# Designing a minibinder against general stress protein 26

A tryptophan, with its broad aromatic ring, sits in a short helix of the bacterial general stress protein 26. Beside it lie small nonpolar side chains, and farther along the surface is a cluster of acidic ones. This is the site for our 87-residue helical minibinder. All structures and outcomes here come from computation, with nothing measured at the bench.

Target sequence: MVADTRQTLEKLLHSFSTAMLVTRSVDGTLRSRPMAIARVDQTDDVWFVTDIESGKVDEIDSDPVVNVALQNGSQYVSLSGTAAIIQDRMLLEEMWQEAWRVWFPKGKDDPNISLLRVRTIEGEYWDNSGQQGLKYLFEAGKAYLTGTRPAIDEDVHQKVDLR

Starting binder: MLSRSERRRRRRRRRRRRRNGDPDDDAFEFETAMAIMNARNNPAALRLLLRRFSQAPRRGRRGGLSRRQRRILEIALEVLRRLLRRQ

Predicted starting complex, target first:
């Protein structure tokens, strides 16, 4: 029972295709953009494909602290961690997906392709899917009619230490 | 870690790219790639995308696709055909 939250987070992560990657700009502001998820590995690190020429690479080189936000209609995840730019040709070829050819028409040999690994330190998730999602909608409707706040239990929201 | 000379080359290339990039074309590129990524293990979804991308209108001045968007679709069609052959 105690390990269920980490396993739940791991399963949630595999259900996403995109994430918002949040980086710190050199001027101190936060910037974010959508990123295609290349892999979620067994340590819950999240990998992205990126163009080495993009501005986010400079930001990560300057300050590797990042956040990764994931959302679909009823599930949300926030990952806190550190990012690294990984230029490893063998690993890139292993991870290569043909859909990326839209971004990199030269294919897997394009010199501008780089991997971006986020080593996750802490994760937080909100999961309103399934029966828990149905329960939440009912409680929200009841709260609206009665002027009270909806009841939300632990199975909907959890924090996970990923160290 | 990027070297100093590599950082300078990247700054120069970003300046040139920004002057030549069109945000609508960049968004179209990302959305097209992600639609294919989301469908990659679903042959029915891939066939649907193939039909939709093959029938994308070659629009006139008001609602048509840009030249770059058409090139993106041409690449996407080839990618979709490759993915369907693996199914």
């Amino acid at each position: 029972m105690v390990a269920d939250t980490r396993q739940t987070l791991e399963k949630l992560l595999h259900s996403f295709s995109t994430a918002m990657l949040v980086t710190r700009s050199v001027d101190g502001t936060l910037r974010s953009r959508p990123m295609a998820i290349a892999r979620v590995d067994q340590t819950d690190d999240v990998w992205f494909v990126t163009d080495i020429e993009s501005g986010k690479v400079d930001e990560i080189d300057s300050d590797p602290v990042v956040n990764v936000a994931l959302q679909n209609g009823s599930q949300y995840v926030s990952l806190s961690g550190t990012a690294a730019i990984i230029q490893d040709r063998m690993l890139l070829e292993e991870m290569w997906q043909e859909a990326w050819r839209v971004w990199f028409p030269k294919g897997k040999d394009d010199p501008n392709i780089s991997l971006l690994r986020v080593r996750t330190i802490e994760g937080e998730y909100w999961d309103n899917s399934g029966q828990q999602g149905l329960k939440y909608l009912f409680e929200a409707g009841k709260a609206y009619l009665t002027g009270t706040r909806p009841a939300i239990d632990e199975d909907v929201h959890q924090k996970v230490d990923l160290r | 870690m990027l070297s100093r000379s590599e950082r300078r080359r990247r700054r120069r290339r970003r300046r040139r790219r920004r002057r030549n990039g069109d945000p609508d074309d960049d968004a179209f590129e990302f959305e097209t790639a992600m639609a294919i990524m989301n469908a990659r293990n679903n042959p029915a979804a891939l066939r649907l995308l193939l039909r939709r991308f093959s029938q994308a209108p070659r629009r006139g001045r008001r609602g048509g696709l840009s030249r770059r968007q058409r090139r993106i679709l041409e690449i996407a069609l080839e990618v979709l055909r490759r993915l369907l052959r693996r199914q």

The binder's second helix lies against the target's Trp103, the rest of the stretch beginning at Gln97, and nearby strands. Its fourth helix meets target residues Glu98, Arg101, Val102 and Pro105. Arginines on its first helix face the target's acidic Asp51, Glu53, Asp58 and Asp61.

Each trial makes one change to the best binder so far, called the parent.

## Trial 1: methionine 34 to phenylalanine

Problem: Predict the effect of changing methionine 34 to phenylalanine on complex formation.

Solution: Complex formation is predicted to be essentially unaffected, so the parent stays. In the second helix, Met34 rests against the target's Thr18, Ala36 and Trp103. The ring keeps these contacts and adds target Pro34 and Met35, but elsewhere binder Phe30 loses Trp103. The gains and losses may cancel.

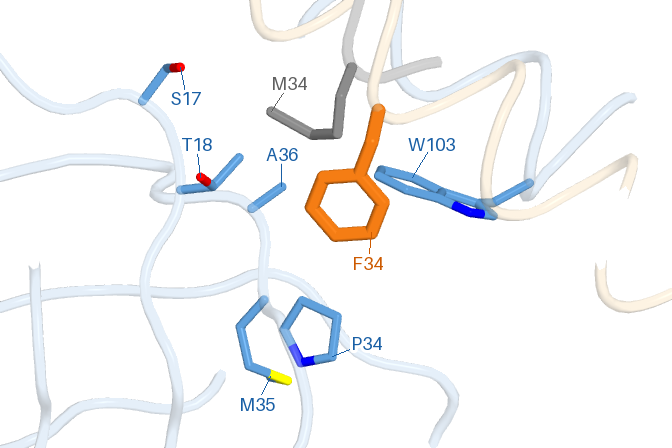
Methionine 34 to phenylalanine near target Thr18, Ala36 and Trp103, with the old side chain gray, the new one orange and target residues blue. Each close-up shows one of several predicted models, with close polar atoms joined by dashes; only those that persist from model to model count as bonds in the text.

## Trial 2: valine 79 to tryptophan

Problem: Does changing valine 79 to tryptophan do anything to binding?

Solution: Yes, it is predicted to weaken it, and the change is dropped. Val79, in the fourth helix, fits against the target's Glu98 and Arg101. The variant cannot be placed confidently, but tryptophan may simply be too bulky for that space.

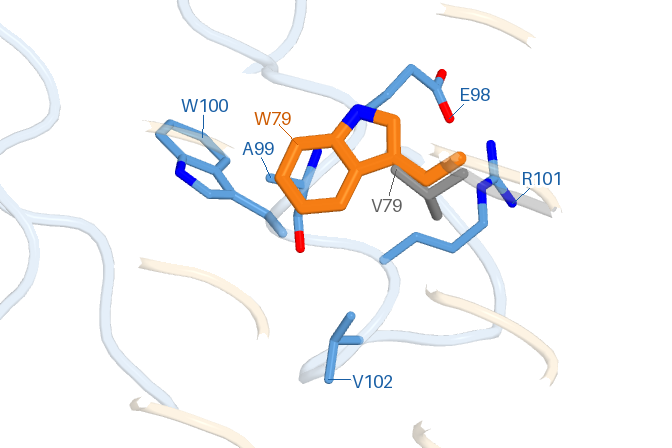
Valine 79 to tryptophan, overlaid on the parent's pose near target Glu98 and Arg101.

## Trial 3: arginine 17 to lysine

Problem: What would you expect changing arginine 17 to lysine to do to binding strength?

Solution: Probably nothing, according to the prediction, and the parent stands. Arg17, in the first helix, forms a salt bridge with target Asp51. Lysine keeps the positive charge, though the variant's pose is too uncertain to say whether the bridge survives.

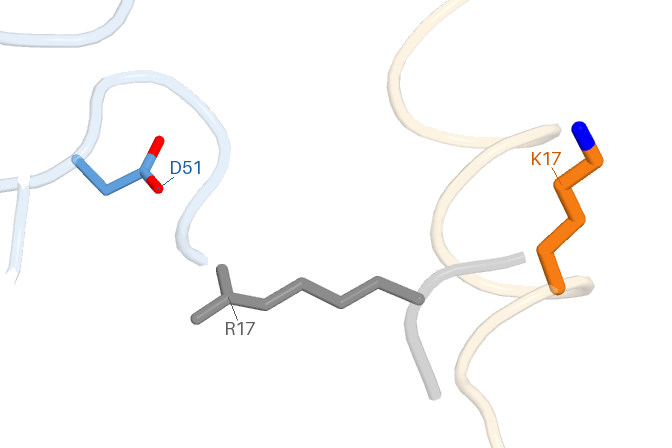
Arginine 17 to lysine, overlaid on the parent's pose near target Asp51.

## Trial 4: leucine 83 to phenylalanine

Problem: How does changing leucine 83 to phenylalanine alter affinity?

Solution: It lowers the predicted affinity, so leucine stays. This fourth-helix residue has no consistent target contact in the parent, and the variant has no reliable pose. The contacts leave the loss unexplained.

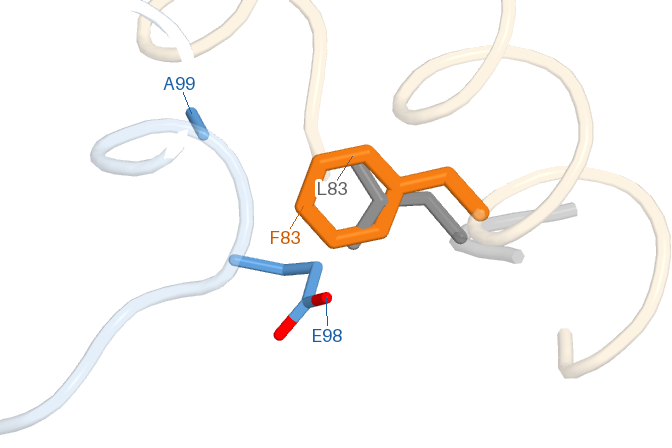
Leucine 83 to phenylalanine, with target Glu98 and Ala99.

## Trial 5: aspartate 24 to alanine

Problem: Would changing aspartate 24 to alanine disrupt binding?

Solution: No, it is predicted to enhance binding, and this variant becomes the parent. Neither side chain makes steady contact with the target. Farther along the same second helix, Phe30 gains target Thr18, and Met37 gains target Ala36 and Trp103. Meanwhile, binder Arg10 loses its hydrogen bonds to the backbone of target Ile52 and Ser54.

The benefit appears indirect. Alanine generally suits a helix better than aspartate, and removing one charge from a run of aspartates may help this helix settle.

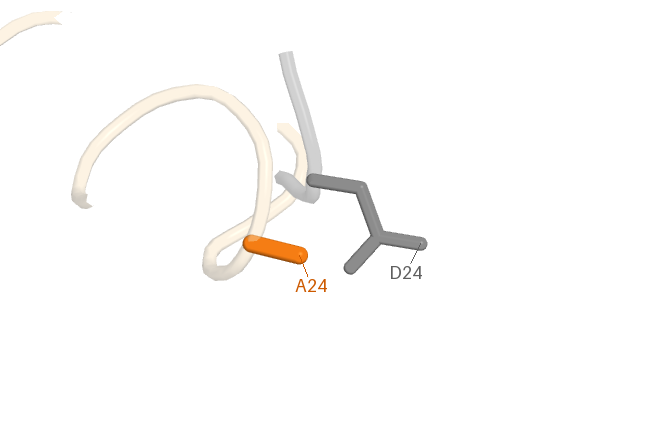
Aspartate 24 to alanine, with no target residue close enough to draw.

## Trial 6: asparagine 38 to tyrosine

Problem: Predict how changing asparagine 38 to tyrosine affects complex formation.

Solution: Complex formation is predicted to be disfavored, and asparagine is retained. This second-helix residue hydrogen bonds to target Ser17 in the starting design and only grazes it in the current parent. The variant's placement is uncertain, but a large ring may fit poorly where a small amide sits.

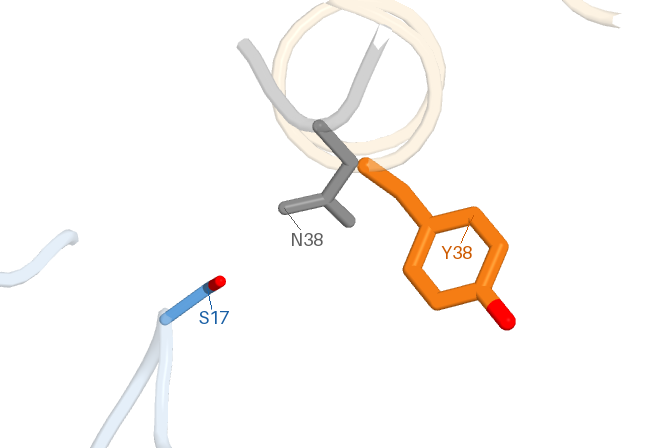
Asparagine 38 to tyrosine beside target Ser17.

## Trial 7: phenylalanine 30 to tyrosine

Problem: Does changing phenylalanine 30 to tyrosine affect binding at all?

Solution: Yes, predicted binding is much weaker, so the change is discarded. Phe30 reaches from the second helix to the target's Thr18, Pro34, Met35 and Trp103. Tyrosine adds only a hydroxyl, yet no dependable pose emerges. That polar group plausibly lacks room or a hydrogen-bond partner in this largely nonpolar patch.

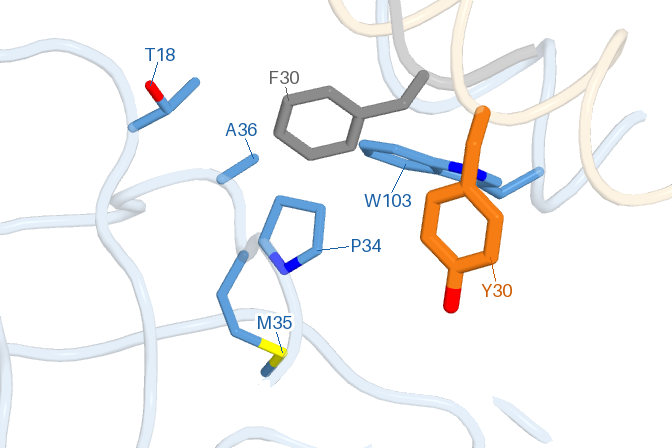
Phenylalanine 30 to tyrosine among target Thr18, Pro34, Met35 and Trp103.

## Trial 8: leucine 83 to phenylalanine

Problem: With Ala24 in place, what would you expect from changing leucine 83 to phenylalanine?

Solution: Expect a large drop in predicted binding, which leaves the parent in place. Leu83 now leans on target Glu98. The variant again cannot be positioned reliably, though a rigid ring may suit this spot less well than leucine does.

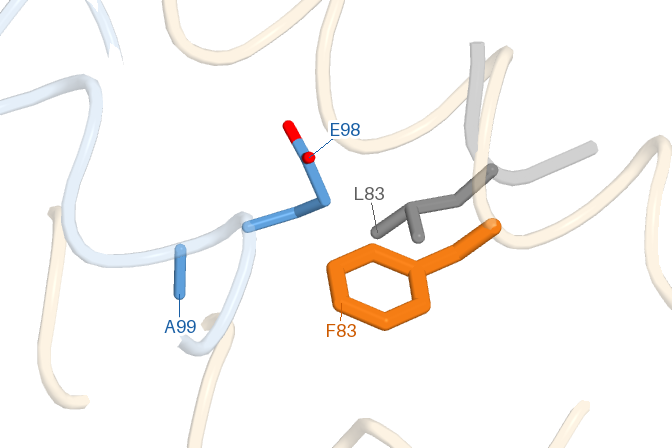
Leucine 83 to phenylalanine near target Glu98 and Ala99.

## Trial 9: arginine 17 to lysine

Problem: How does changing arginine 17 to lysine alter this parent's affinity?

Solution: Predicted affinity is about the same, and arginine stays. Arg17 no longer holds its salt bridge in this parent, and lysine finds no steady partner either. There seems to be little to gain or lose.

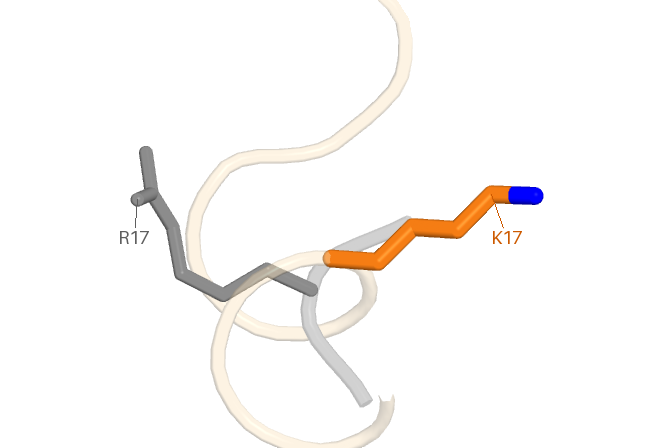
Arginine 17 to lysine, with the parent overlaid on the new pose and no target residue in range.

## Trial 10: alanine 33 to valine

Problem: Would changing alanine 33 to valine disrupt binding?

Solution: No, predicted binding improves greatly, making this the new parent. Ala33, in the second helix, touches the target's Val102 and Trp103. Valine keeps both and also reaches target Ala99, so its two extra methyl groups probably fill a small hydrophobic hollow.

Other binder residues adjust. Met37 gives up target Ala99 and Trp103, while Ile75 gains target Val102 and Arg86 forms a salt bridge with target Glu98.

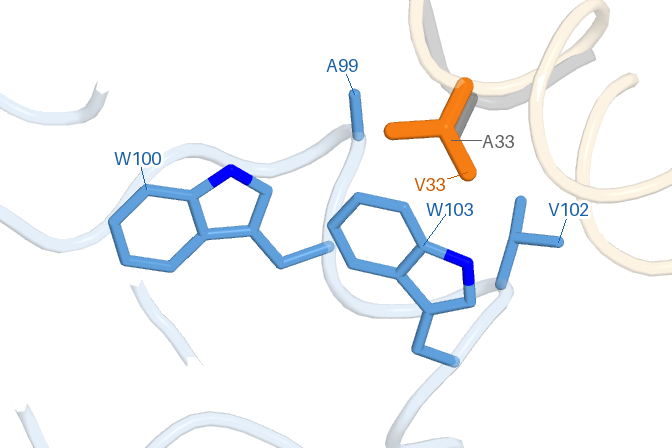
Alanine 33 to valine against target Ala99, Val102 and Trp103.

## Trial 11: arginine 40 to glutamine

Problem: Predict the effect of changing arginine 40 to glutamine on complex formation.

Solution: Complex formation is predicted to be favored, and glutamine joins Ala24 and Val33 in the parent. Arg40, in the second helix, both packs against and hydrogen bonds to target Gln97. Glutamine keeps just the hydrogen bond, so the contacts alone do not explain the gain. Perhaps a shorter, neutral side chain makes that bond at less cost.

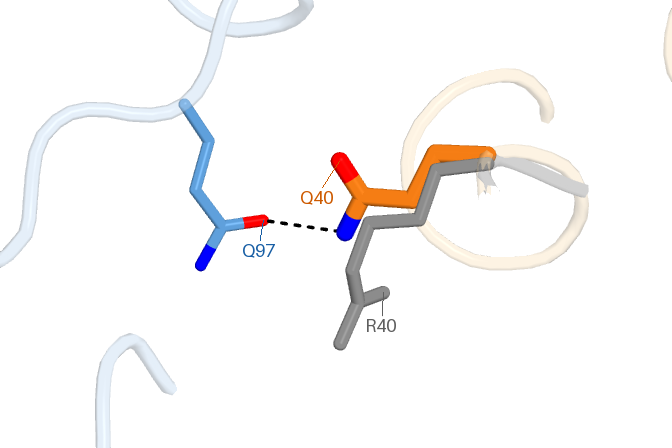
Arginine 40 to glutamine beside target Gln97.

## Trial 12: valine 33 to glutamate

Problem: Does changing valine 33 to glutamate do anything to binding?

Solution: Yes, it sharply weakens predicted binding, and valine stays. The variant has no trustworthy pose. Taking valine's place against target Ala99, Val102 and Trp103 would probably bury a negative charge with nothing to balance it.

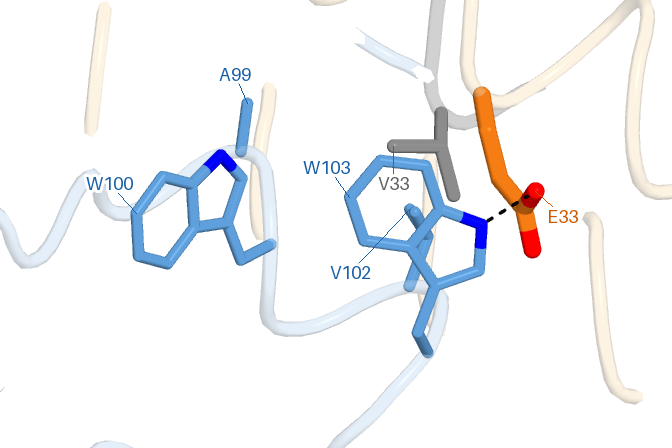
Valine 33 to glutamate near target Ala99, Val102 and Trp103.

## Trial 13: serine 5 to alanine

Problem: What, if anything, would you expect changing serine 5 to alanine to do?

Solution: Probably nothing to predicted binding, so the parent is kept. Neither residue engages the target steadily from this spot in the first helix.

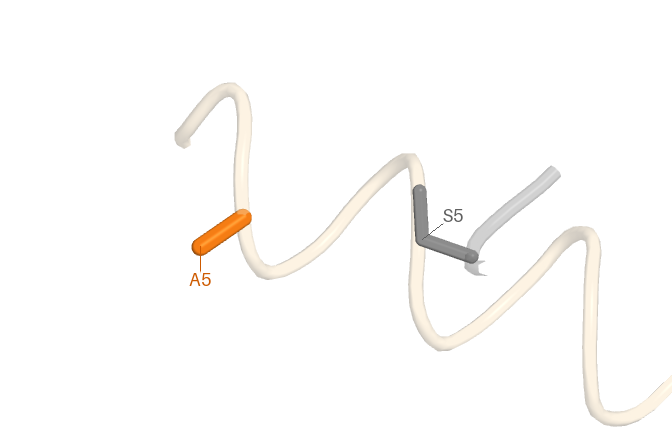
Serine 5 to alanine, with the parent overlaid on the new pose and no target residue nearby.

## Trial 14: valine 33 to proline

Problem: How does changing valine 33 to proline alter affinity?

Solution: Predicted affinity falls steeply, and the change is rejected. Proline still touches target Ala99, Val102 and Trp103, but the binder shifts. Its Glu29 gains a backbone hydrogen bond to target Trp103 and its Ile72 meets target Val102, while its Leu83 loses target Glu98. Proline lacks the backbone hydrogen that a helix relies on, so it probably distorts the second helix despite keeping the same neighbors.

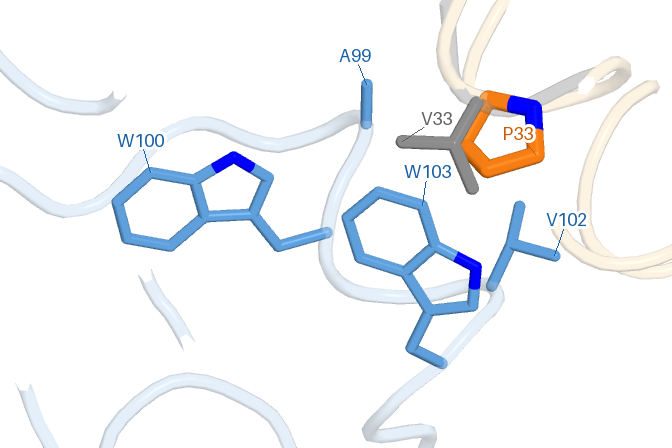
Valine 33 to proline against target Ala99, Val102 and Trp103.

## Trial 15: methionine 1 to histidine

Problem: Would changing methionine 1 to histidine disrupt binding?

Solution: No, predicted binding looks undisturbed, and the parent remains. This loop residue at the tip of the chain has no lasting target contact in either form.

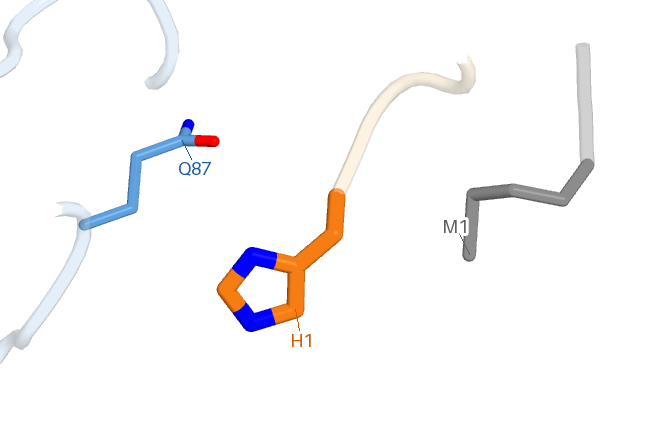
Methionine 1 to histidine, with the parent overlaid on the new pose and target Gln87 shown.

## Trial 16: arginine 10 to glutamine

Problem: Predict what changing arginine 10 to glutamine does to complex formation.

Solution: It is predicted to make little difference, so arginine is kept. Arg10 bridges to target Asp58 in the starting design, but it has no regular partner in this parent, and glutamine finds none. Elsewhere, binder Arg82 picks up packing against target Glu98, without evident benefit.

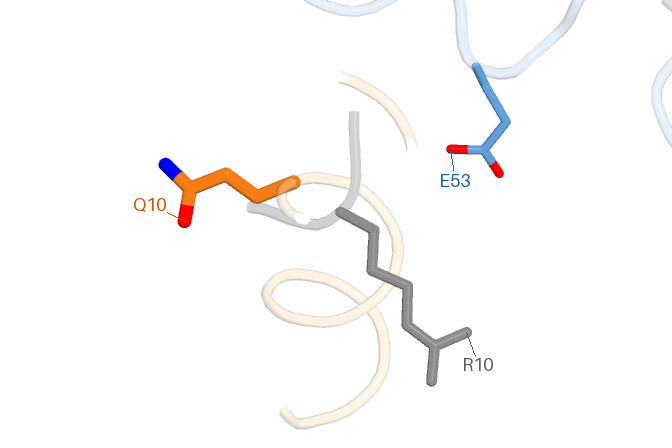
Arginine 10 to glutamine near target Glu53.

## Trial 17: arginine 8 to leucine

Problem: Does changing arginine 8 to leucine affect binding at all?

Solution: Not really: the prediction is neutral, and the parent stands. Arg8 rests against target Asp58, a contact leucine loses. Neighboring arginines in the first helix may be enough to cover the acidic patch.

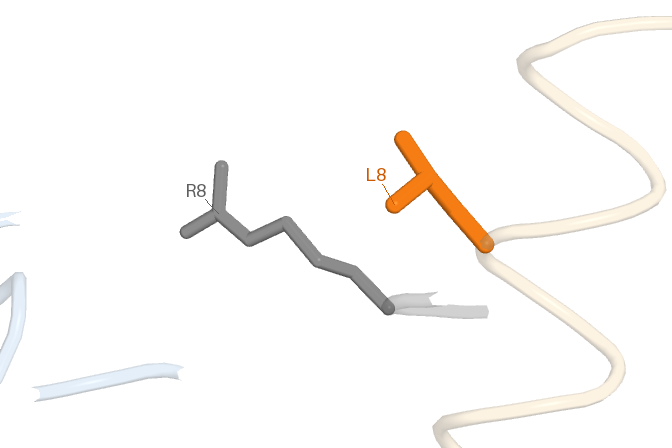
Arginine 8 to leucine, with the parent overlaid on the new pose and no target residue close enough to show.

## Trial 18: leucine 83 to phenylalanine

Problem: With Val33 and Gln40 now present too, what would you expect from changing leucine 83 to phenylalanine?

Solution: Predicted binding is far weaker, and leucine stays. Both side chains touch target Glu98, but with phenylalanine, binder Arg86 loses its salt bridge to that residue. This cannot explain the losses in earlier parents, which lack the bridge. An awkward fit for the ring in this part of the fourth helix could account for all three.

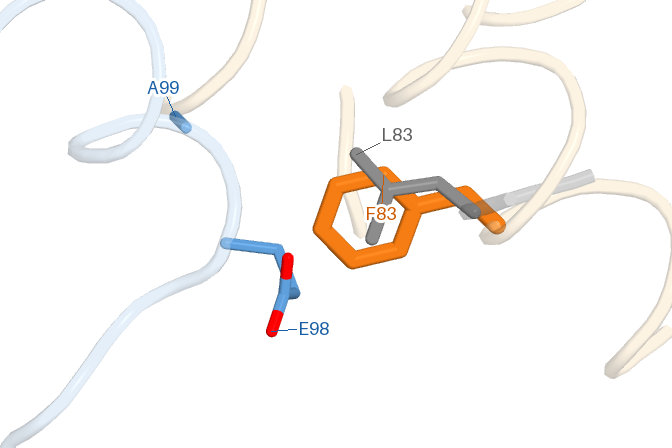
Leucine 83 to phenylalanine against target Glu98, with Ala99 nearby.

## The resulting design

The best design is the one from trial 11, combining aspartate 24 to alanine, alanine 33 to valine and arginine 40 to glutamine. It is predicted to bind far better than the starting design, and its interface is modelled with confidence.

Final binder: MLSRSERRRRRRRRRRRRRNGDPADDAFEFETVMAIMNAQNNPAALRLLLRRFSQAPRRGRRGGLSRRQRRILEIALEVLRRLLRRQ

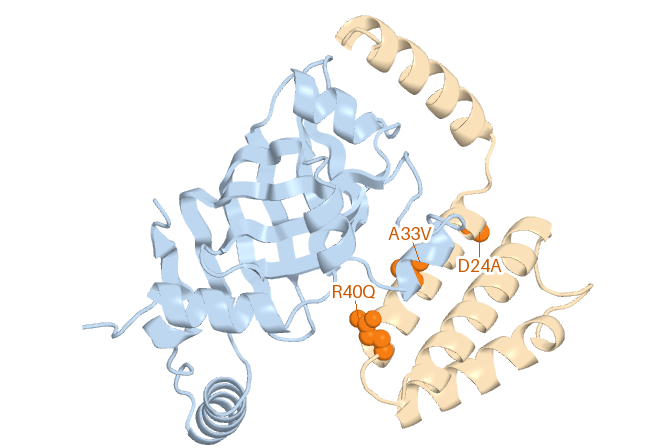
The final complex, with the target pale blue, the binder pale orange and the changed side chains as orange spheres.

## What this target wants

The predictions favor a closely fitted hydrophobic face around the target's Trp103. On the binder, that means phenylalanine at 30, without an added hydroxyl, and valine at 33, which outperforms alanine, glutamate and proline. Position 34 accepts methionine or phenylalanine. At the edge of this face, small amides are favored: Asn38 for target Ser17 and Gln40 for target Gln97. Away from the contact surface, alanine is preferred to aspartate at 24.

In the fourth helix, binder Ile75, Val79 and Leu83 supply aliphatic packing, while Arg82 and Arg86 pair with target Glu98. In the first, Arg11 and Arg14 form salt bridges with target Asp58 and Glu53. The changes tried elsewhere in that helix matter little.

The predictions argue against charge or proline at 33, and against tyrosine at 30 or 38, tryptophan at 79 and phenylalanine at 83.